# Nanobody variants against a YCII-related domain-containing protein

The target is a YCII-related domain-containing protein from Actinomycetaceae.

Target sequence: MSTFAVIYTYDPAQTALTTEVRPRHREFLKMLFDKGALKASGPMAGGRALIVVDAESENKARELLADDPFNKAGVLANVEIAEWTVIYGPWA

Starting nanobody, numbered sequentially rather than by an antibody scheme: EVQLVESGGGLVQPGGSLRLSCTASGMIPGPNFMGWYRQAPGNQRELAATILSKSYTIYADSVKGRFTISRDKNTVYLQMNSLKPEDTAVYYCHLYTFDERTGTSQYWGQGTQVTVSS

Co-folded model of the target and the binder:
Amino acid sequence: MSTFAVIYTYDPAQTALTTEVRPRHREFLKMLFDKGALKASGPMAGGRALIVVDAESENKARELLADDPFNKAGVLANVEIAEWTVIYGPWA
Amino acid sequence: EVQLVESGGGLVQPGGSLRLSCTASGMIPGPNFMGWYRQAPGNQRELAATILSKSYTIYADSVKGRFTISRDKNTVYLQMNSLKPEDTAVYYCHLYTFDERTGTSQYWGQGTQVTVSS
């Protein structure tokens, strides 16, 4: 089990749809948080968001988020995933 | 209507084993996750174990290495080994569902008592 940093970059041409879908996206992430798979999430400057999850691999992290309403609605211009070694943090 | 039916609780001596099961019936939207929470008298309900997929399980630190969660379709199991008096609690089956149209829903079983006493 490893920690992954996932960065969403929103498509600026889809801002209206992103706003419409955001409540369901937040409910989906809340479910992952309540189950303990999601450690942190929130918006980032520059039309982005950071999502921190635990998973067995990068592919499993991607699968965990595959049902995110943002992914299904096609509002993400890019999804970046990298394994993150947490040296200092409340979940270390 | 979604319903959860738990079974398998009981009285056992320290070091013993119990196996809990819970079946969810009705129309269950996906994705969904099943798990077990427990509540000792005077305490808040706490996560014991949850299963997100066959290869992704999460355990409370207090039960790691002793409890094993598994799932077959709409039935979740909790194998509890090396039971301690501190494991005495009511164990609740939990189903967490997500539907893109209506959002999340949580469902709870009625609870099954587990008592570990010499």
């Amino acid at each position: 089990m490893s920690t992954f940093a996932v960065i969403y970059t929103y498509d600026p041409a889809q801002t209206a749809l992103t706003t419409e879908v955001r409540p369901r996206h937040r409910e989906f992430l809340k479910m992952l948080f309540d189950k303990g798979a999601l450690k942190a999430s929130g918006p980032m400057a520059g039309g982005r968001a950071l999502i921190v999850v635990d998973a067995e691999s990068e592919n499993k992290a991607r699968e965990l988020l595959a049902d995110d309403p943002f992914n299904k609605a096609g509002v993400l211009a890019n999804v970046e995933i990298a394994e993150w070694t947490v040296i200092y943090g409340p979940w270390a | 209507e979604v319903q959860l039916v738990e079974s398998g609780g009981g009285l056992v001596q320290p070091g013993g084993s119990l196996r809990l099961s819970c079946t969810a019936s009705g129309m269950i939207p996906g994705p969904n996750f099943m798990g077990w929470y427990r509540q000792a008298p005077g305490n808040q309900r706490e996560l014991a174990a949850t299963i997100l997929s066959k290869s992704y399980t999460i355990y409370a630190d207090s039960v790691k290495g002793r409890f094993t969660i598994s799932r077959d379709k709409n039935t979740v199991y909790l194998q509890m080994n090396s039971l301690k008096p501190e494991d005495t609690a009511v164990y609740y089956c939990h189903l967490y569902t997500f539907d893109e149209r209506t959002g999340t829903s949580q469902y709870w079983g009625q609870g099954t008592q587990v008592t570990v006493s010499s």

Every structure and effect on binding described here is a computed prediction, not a measurement.

## 1. Thr50Asn + Leu52Val + Tyr96Ile

This variant is a poorer predicted binder than the starting design. In CDR2, Asn50 keeps the hydrogen bond to target Lys35 and adds one to its backbone, while Val52 remains peripheral. In CDR3, Ile96 still packs against target Met31 and Lys35 but loses the tyrosine's packing and hydrogen bond with target Asp34. Isoleucine is shorter and has no hydroxyl, which may account for the decline.

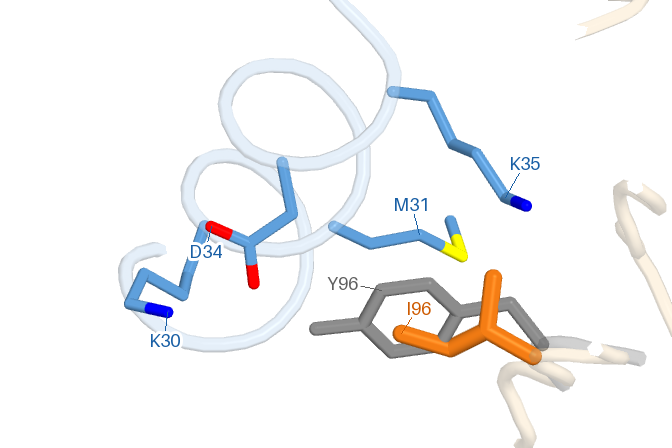
Tyr96Ile near target Met31, Asp34 and Lys35, with the old side chain gray, the new one orange and target residues blue. The close-ups each come from a single predicted structure, whose polar contacts are dashed; the text counts only contacts that most of the models share.

## 2. Pro31Trp + Leu52Asn

Predicted affinity falls sharply, and no reliable binding pose emerges. In the starting design, Pro31 of CDR1 rests against target Asp67, and Leu52 grazes target Leu32, Lys35, Ala37 and Leu64. Tryptophan may be too bulky for the proline's site, and asparagine may suit the largely nonpolar surroundings of position 52 poorly.

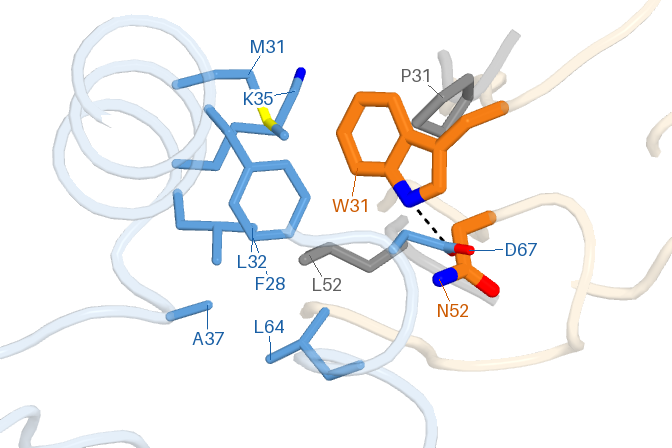
Pro31Trp and Leu52Asn with target Leu32, Lys35, Leu64 and Asp67.

## 3. Tyr96Asp + Phe98Tyr

The variant is predicted to bind far worse. Asp96 forms a salt bridge with target Lys35 but gives up target Asp34, whose like charge may repel it. Tyr98 keeps the phenylalanine's contacts, adding packing on target Glu27 and a hydrogen bond to the backbone of target Arg24. These gains evidently do not compensate, and CDR2 also loses contacts, including the hydrogen bond from Thr50 to target Lys35.

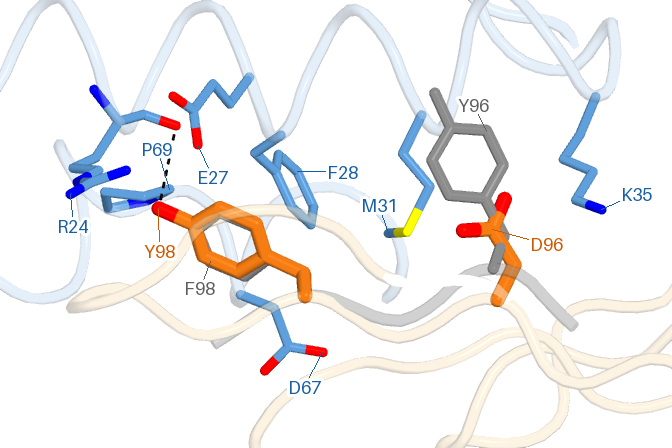
Tyr96Asp and Phe98Tyr among target Arg24, Glu27, Phe28, Met31 and Lys35.

## 4. His94Tyr + Thr97Leu

This pair comes out far behind in the prediction, with no dependable model of the complex. Before mutation, His94 hydrogen-bonds to target Lys35, and neighbouring CDR3 residue Thr97 only brushes target Met31. The longer tyrosine may be unable to reproduce that bond, although an effect of leucine on the loop cannot be excluded.

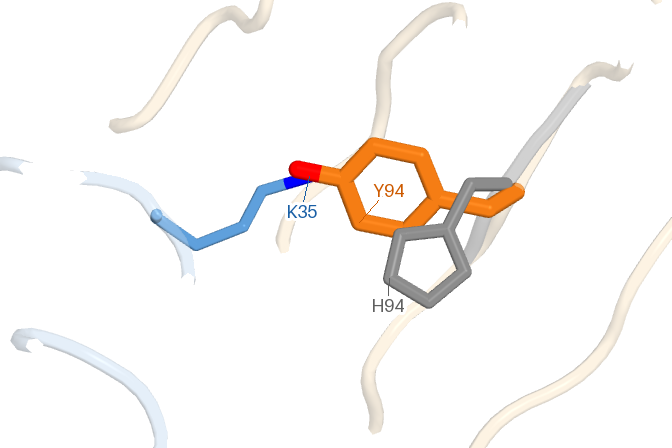
His94Tyr beside target Lys35, with the variant overlaid on the earlier design's pose.

## 5. Asp99Asn + Thr102Leu

Predicted affinity drops steeply, and the nanobody cannot be placed with confidence. Both original CDR3 residues make only glancing contact with target Arg24, so their contacts do not explain a loss this large.

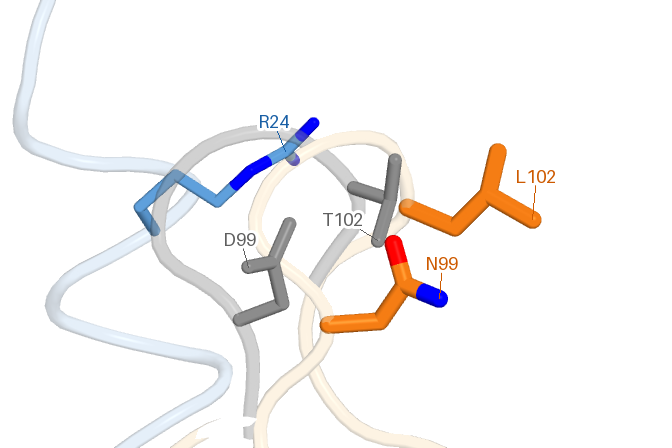
Asp99Asn and Thr102Leu near target Arg24, with the variant overlaid on the earlier design's pose.

## 6. Thr97Ser + Asp99Ser

The variant is a better predicted binder and becomes the working design. Neither serine does much directly: Ser97 skims target Met31, as threonine did, and Ser99 lies lightly against target Glu27 rather than Arg24.

The pose shifts, however. Binder Ser55 gains a hydrogen bond to target Glu63, Phe98 reaches target Lys30, and Pro31 moves from target Asp67 to Met31, while Thr50 loses its bond and packing with target Lys35. The benefit may come from the smaller side chains letting CDR3 settle differently.

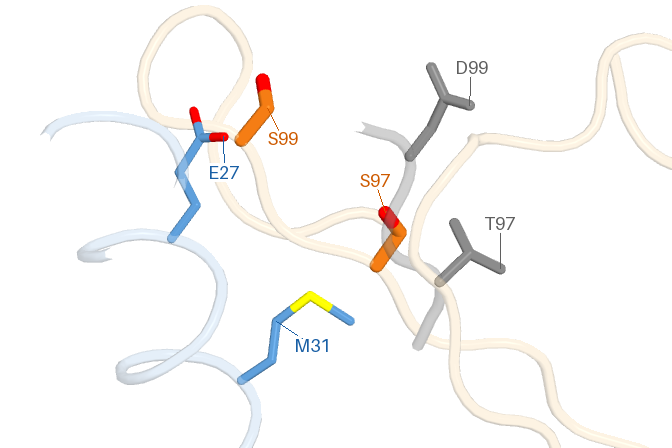
Thr97Ser and Asp99Ser near target Glu27 and Met31.

## 7. Ile58Val + Ser99Arg

Against the new working design, this variant is predicted to bind much worse and has no convincing pose. Ile58 of CDR2 had packed against target Lys35, which the shorter valine may not reach. Arginine adds bulk and charge where Ser99 had only grazed target Glu27. The two effects cannot be separated here.

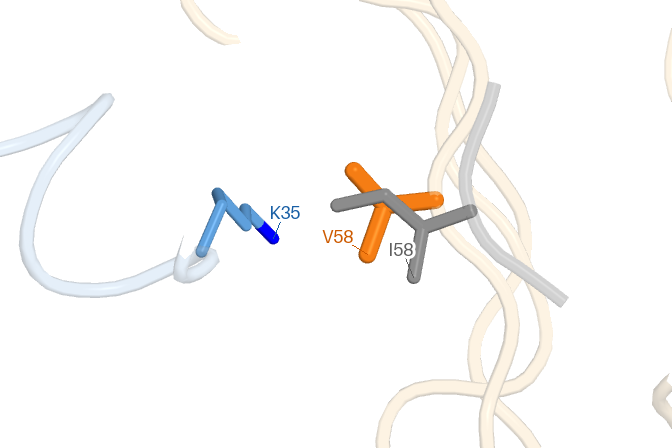
Ile58Val beside target Lys35.

## 8. Tyr56Trp + Tyr96Met

The variant is far inferior by the predicted score, and its placement is unreliable. In the working design, Tyr56 of CDR2 packs against target Ala37, Asp54, Ala55 and Leu64 and hydrogen-bonds to the Asp54 backbone, while Tyr96 bonds to target Asp34. Both replacements offer nonpolar surface but lack the hydroxyl, suggesting that such surface alone is insufficient at one or both sites.

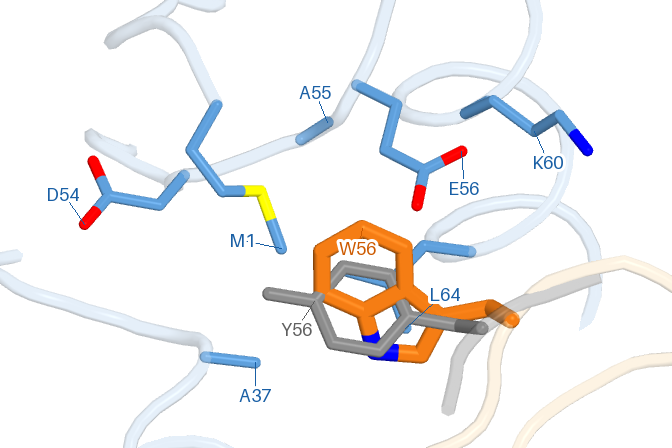
Tyr56Trp among target Ala37, Asp54, Ala55 and Leu64.

## 9. Tyr56Asp + Ser97Thr + Phe98Tyr

A large fall in predicted affinity follows, without a trustworthy pose. Aspartate removes the ring of Tyr56 and would put a negative charge near target Asp54, a plausible mismatch. Thr97 restores the starting residue at a marginal contact, and Tyr98 adds a hydroxyl to a ring that had packed against target Glu27, Lys30 and Met31.

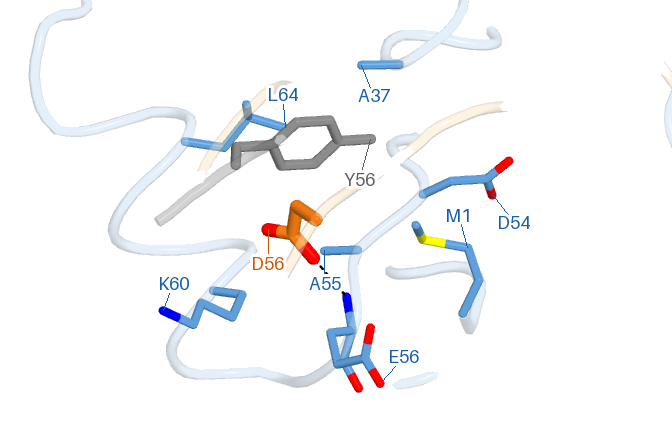
Tyr56Asp with target Ala37, Asp54, Glu56 and Leu64.

## 10. Tyr56Met + Tyr96Phe

This is a much poorer predicted binder, again with no well-defined complex. Phe96 keeps the ring but lacks the hydroxyl for bonding to target Asp34, and Met56 has neither ring nor hydroxyl to offer the site around target Asp54. The result is consistent with at least one tyrosine being needed for both packing and hydrogen bonding.

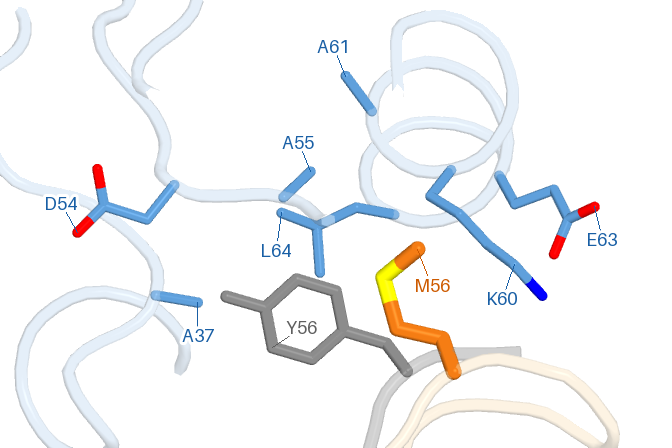
Tyr56Met near target Ala37, Asp54, Ala55 and Leu64.

## 11. Ser55His + Phe98Met

Predicted affinity rises, and both mutations pass into the working design. His55 preserves the serine's packing and hydrogen bond with target Glu63 and adds a bond through its own backbone. Where Phe98 lay against target Glu27, Lys30 and Met31, Met98 contacts target Arg24, Phe28, Met31 and Pro69. Its flexible, nonpolar side chain plausibly suits this more hydrophobic patch, which phenylalanine occupied in the starting pose.

Elsewhere, binder Pro31 leaves target Met31 for Phe28 and Asp67, and framework residue Tyr37 gains a hydrogen bond to target Lys35, although Tyr96 no longer packs on that lysine. Either mutation could drive the improvement.

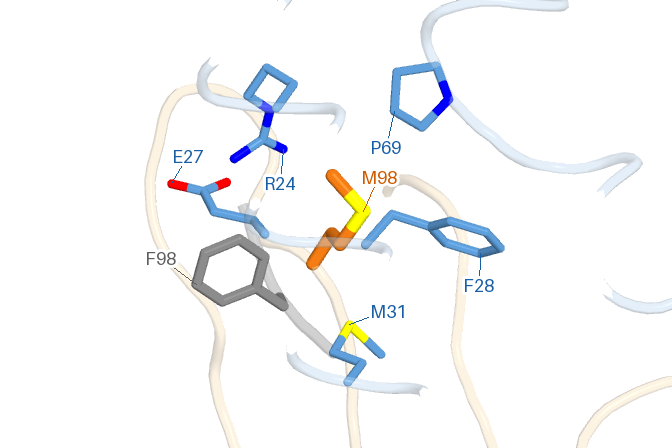
Phe98Met among target Arg24, Phe28, Met31 and Pro69, with the old binder overlaid on the new pose.

## 12. Phe33Trp + Ser99Thr + Arg101Lys

The variant falls far behind the working design in the prediction. Phe33 of CDR1 had packed against target Met31, Leu32 and Lys35, whereas Trp33 contacts target Phe28, Met31 and Asp67. Thr99 loses the backbone hydrogen bond that Ser99 now makes to target Arg24, and Lys101 has no stable contact. Binder Tyr96 also parts from target Asp34, so the larger ring at position 33 may be disturbing its neighbours.

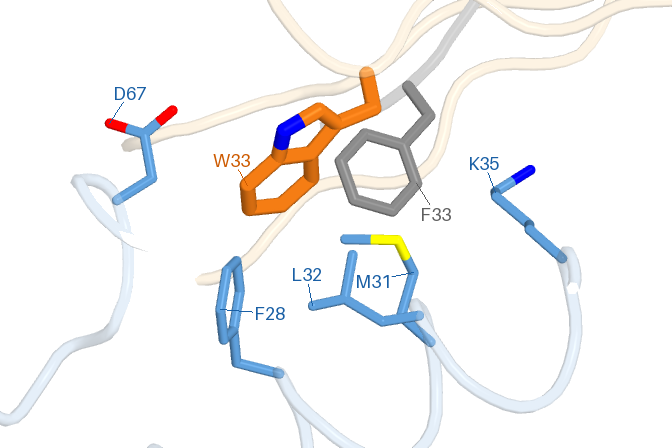
Phe33Trp with target Phe28, Met31, Leu32, Lys35 and Asp67.

## 13. Thr50Asp + Ser97Lys + Thr102His

This combination is predicted to bind better and is carried forward as the working design. Thr50 had only marginal contact with target Lys35, but Asp50 packs against it and forms a salt bridge, and binder His94 regains its hydrogen bond to the same lysine. Lys97 remains peripheral, while His102 loses the threonine's hydrogen bond to target Glu27. Charge pairing at position 50 is the likeliest source of the gain, though it is not tested alone.

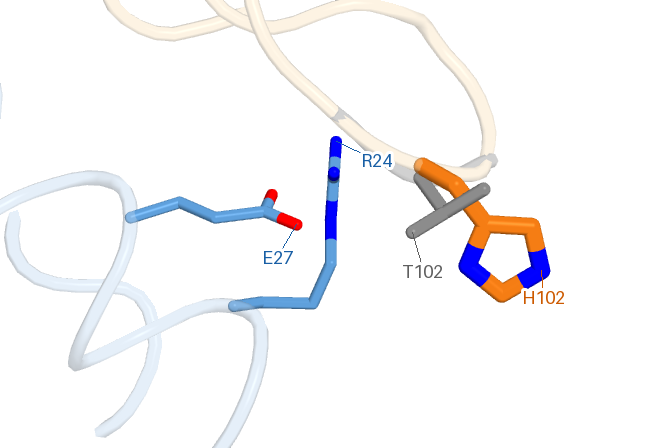
Thr102His near target Arg24 and Glu27.

## 14. Glu100Asp + His102Arg

Predicted affinity is essentially unchanged, and the working design stays. Asp100, like the glutamate, only grazes target Arg24. Arg102 replaces light contacts with packing on target Pro23 and a salt bridge to target Glu27. That bridge brings no net benefit, perhaps because it lies at the edge of the interface, where water competes for charged groups.

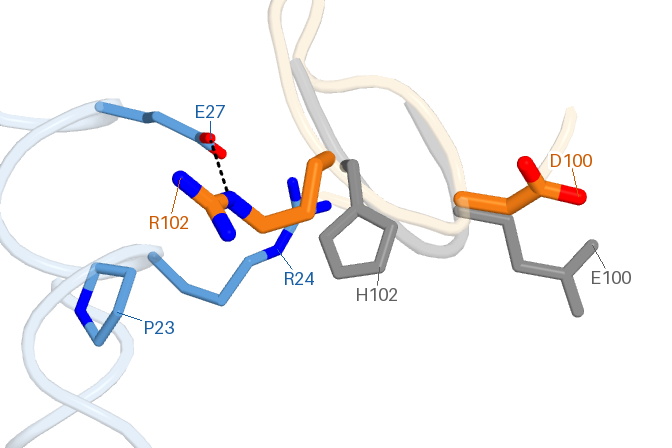
Glu100Asp and His102Arg near target Pro23, Arg24 and Glu27.

## 15. Leu52His + Ser53Arg + Tyr56Arg

These CDR2 mutations make a far poorer predicted binder. His52 keeps target Leu64 but loses Lys35, and Arg53 trades the serine's hydrogen bond to target Glu63 for a salt bridge with target Asp67. Arg56 still bonds to the backbone of target Asp54 but no longer packs against Asp54, Ala55 or Leu64. The backbones of binder Lys54 and His55 also release target Glu63. The loop's close fit appears to matter more than the added charge pair.

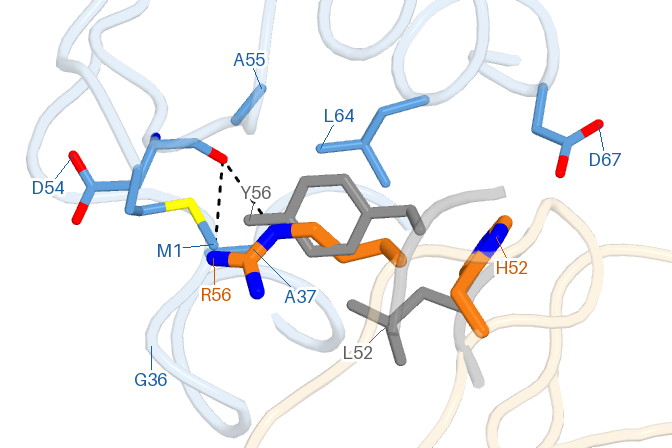
Leu52His and Tyr56Arg with target Ala37, Asp54, Ala55 and Leu64.

## 16. Asp50Gln + Tyr96Arg

The variant is markedly inferior by the predicted score and yields no credible pose. Neutral glutamine cannot retain the salt bridge from Asp50 to target Lys35. Arginine might in principle pair with target Asp34, but it removes the ring that packed against target Met31 and Lys35 and may be repelled by the lysine.

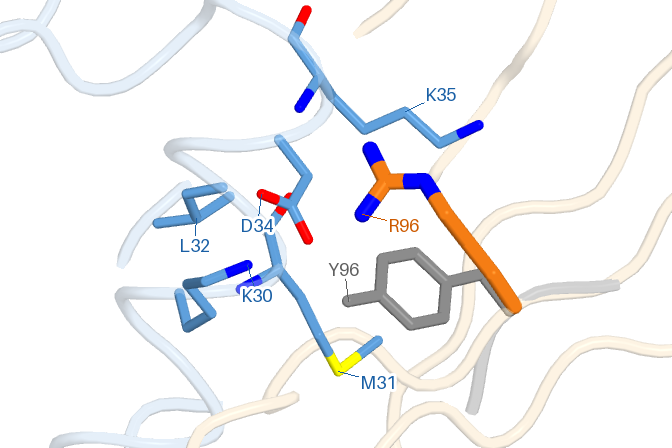
Tyr96Arg near target Met31, Asp34 and Lys35, with the variant overlaid on the earlier design's pose.

## 17. Ser99Arg + His102Phe

The variant comes out about level in the prediction and is not adopted. Arg99 keeps the hydrogen bond to target Arg24, which uses the binder's backbone and so need not depend on serine. Phe102 packs against Arg24, which histidine only skimmed. The tolerance of Arg99 here suggests that the loss in variant 7 reflects Ile58Val or the different background.

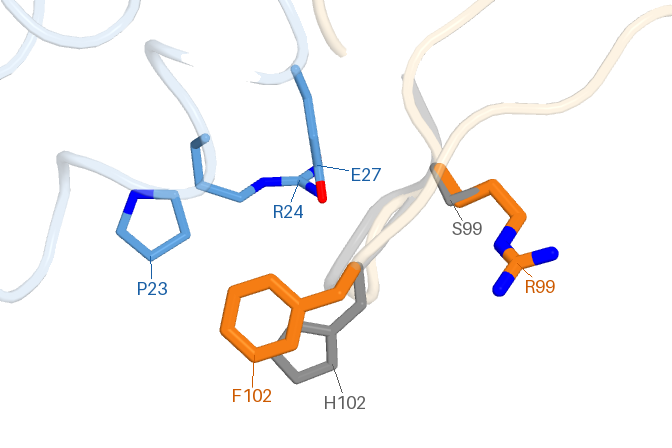
Ser99Arg and His102Phe near target Pro23, Arg24 and Glu27.

## Final design and interface preferences

The best design is variant 13, which carries Thr50Asp + Ser55His + Thr97Lys + Phe98Met + Asp99Ser + Thr102His relative to the start. It is a far better predicted binder than the starting nanobody, and its interface is modelled with confidence.

Final sequence: EVQLVESGGGLVQPGGSLRLSCTASGMIPGPNFMGWYRQAPGNQRELAADILSKHYTIYADSVKGRFTISRDKNTVYLQMNSLKPEDTAVYYCHLYKMSERHGTSQYWGQGTQVTVSS

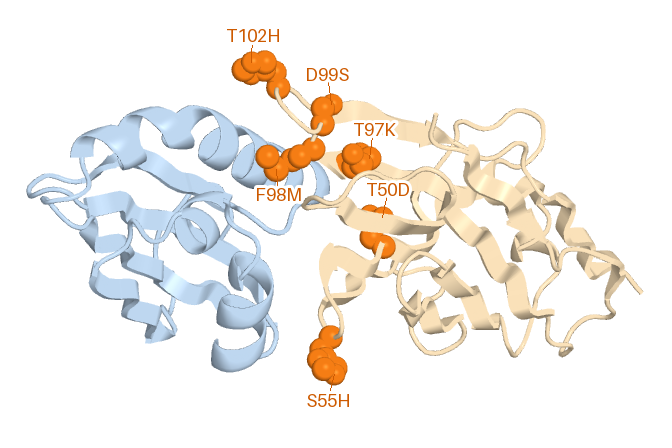
The final complex, with the target pale blue, the binder pale orange and side chains that differ from the start as orange spheres.

Because mutations always occur in groups, preferences at single positions are inferences. The predictions favor a binder that surrounds target Lys35, with a carboxylate at position 50, hydrogen bonds from Tyr37 and His94, and packing from Phe33, Leu52, Ile58 and Tyr96. They also favor tyrosine at both 56 and 96, each combining a ring for packing with a hydroxyl near a polar partner: the backbone of target Asp54 and target Asp34, respectively. Every variant that replaces either tyrosine is predicted to bind worse.

The hydrophobic patch at target Phe28, Met31 and Pro69 appears to suit a nonpolar side chain such as Met98, with binder Pro31 alongside. Target Glu63 is best met by the CDR2 backbone and hydrogen-bonding side chains such as Ser53 and His55. Binder positions 97, 99, 100 and 102 contribute little through their side chains and accept some variety, although changes there can alter the whole pose.

The predictions argue against tryptophan at binder positions 31 and 33, tyrosine at 94 and 98, and polar replacements for Leu52. Above all, they disfavor giving up established packing and hydrogen bonds for a new salt bridge.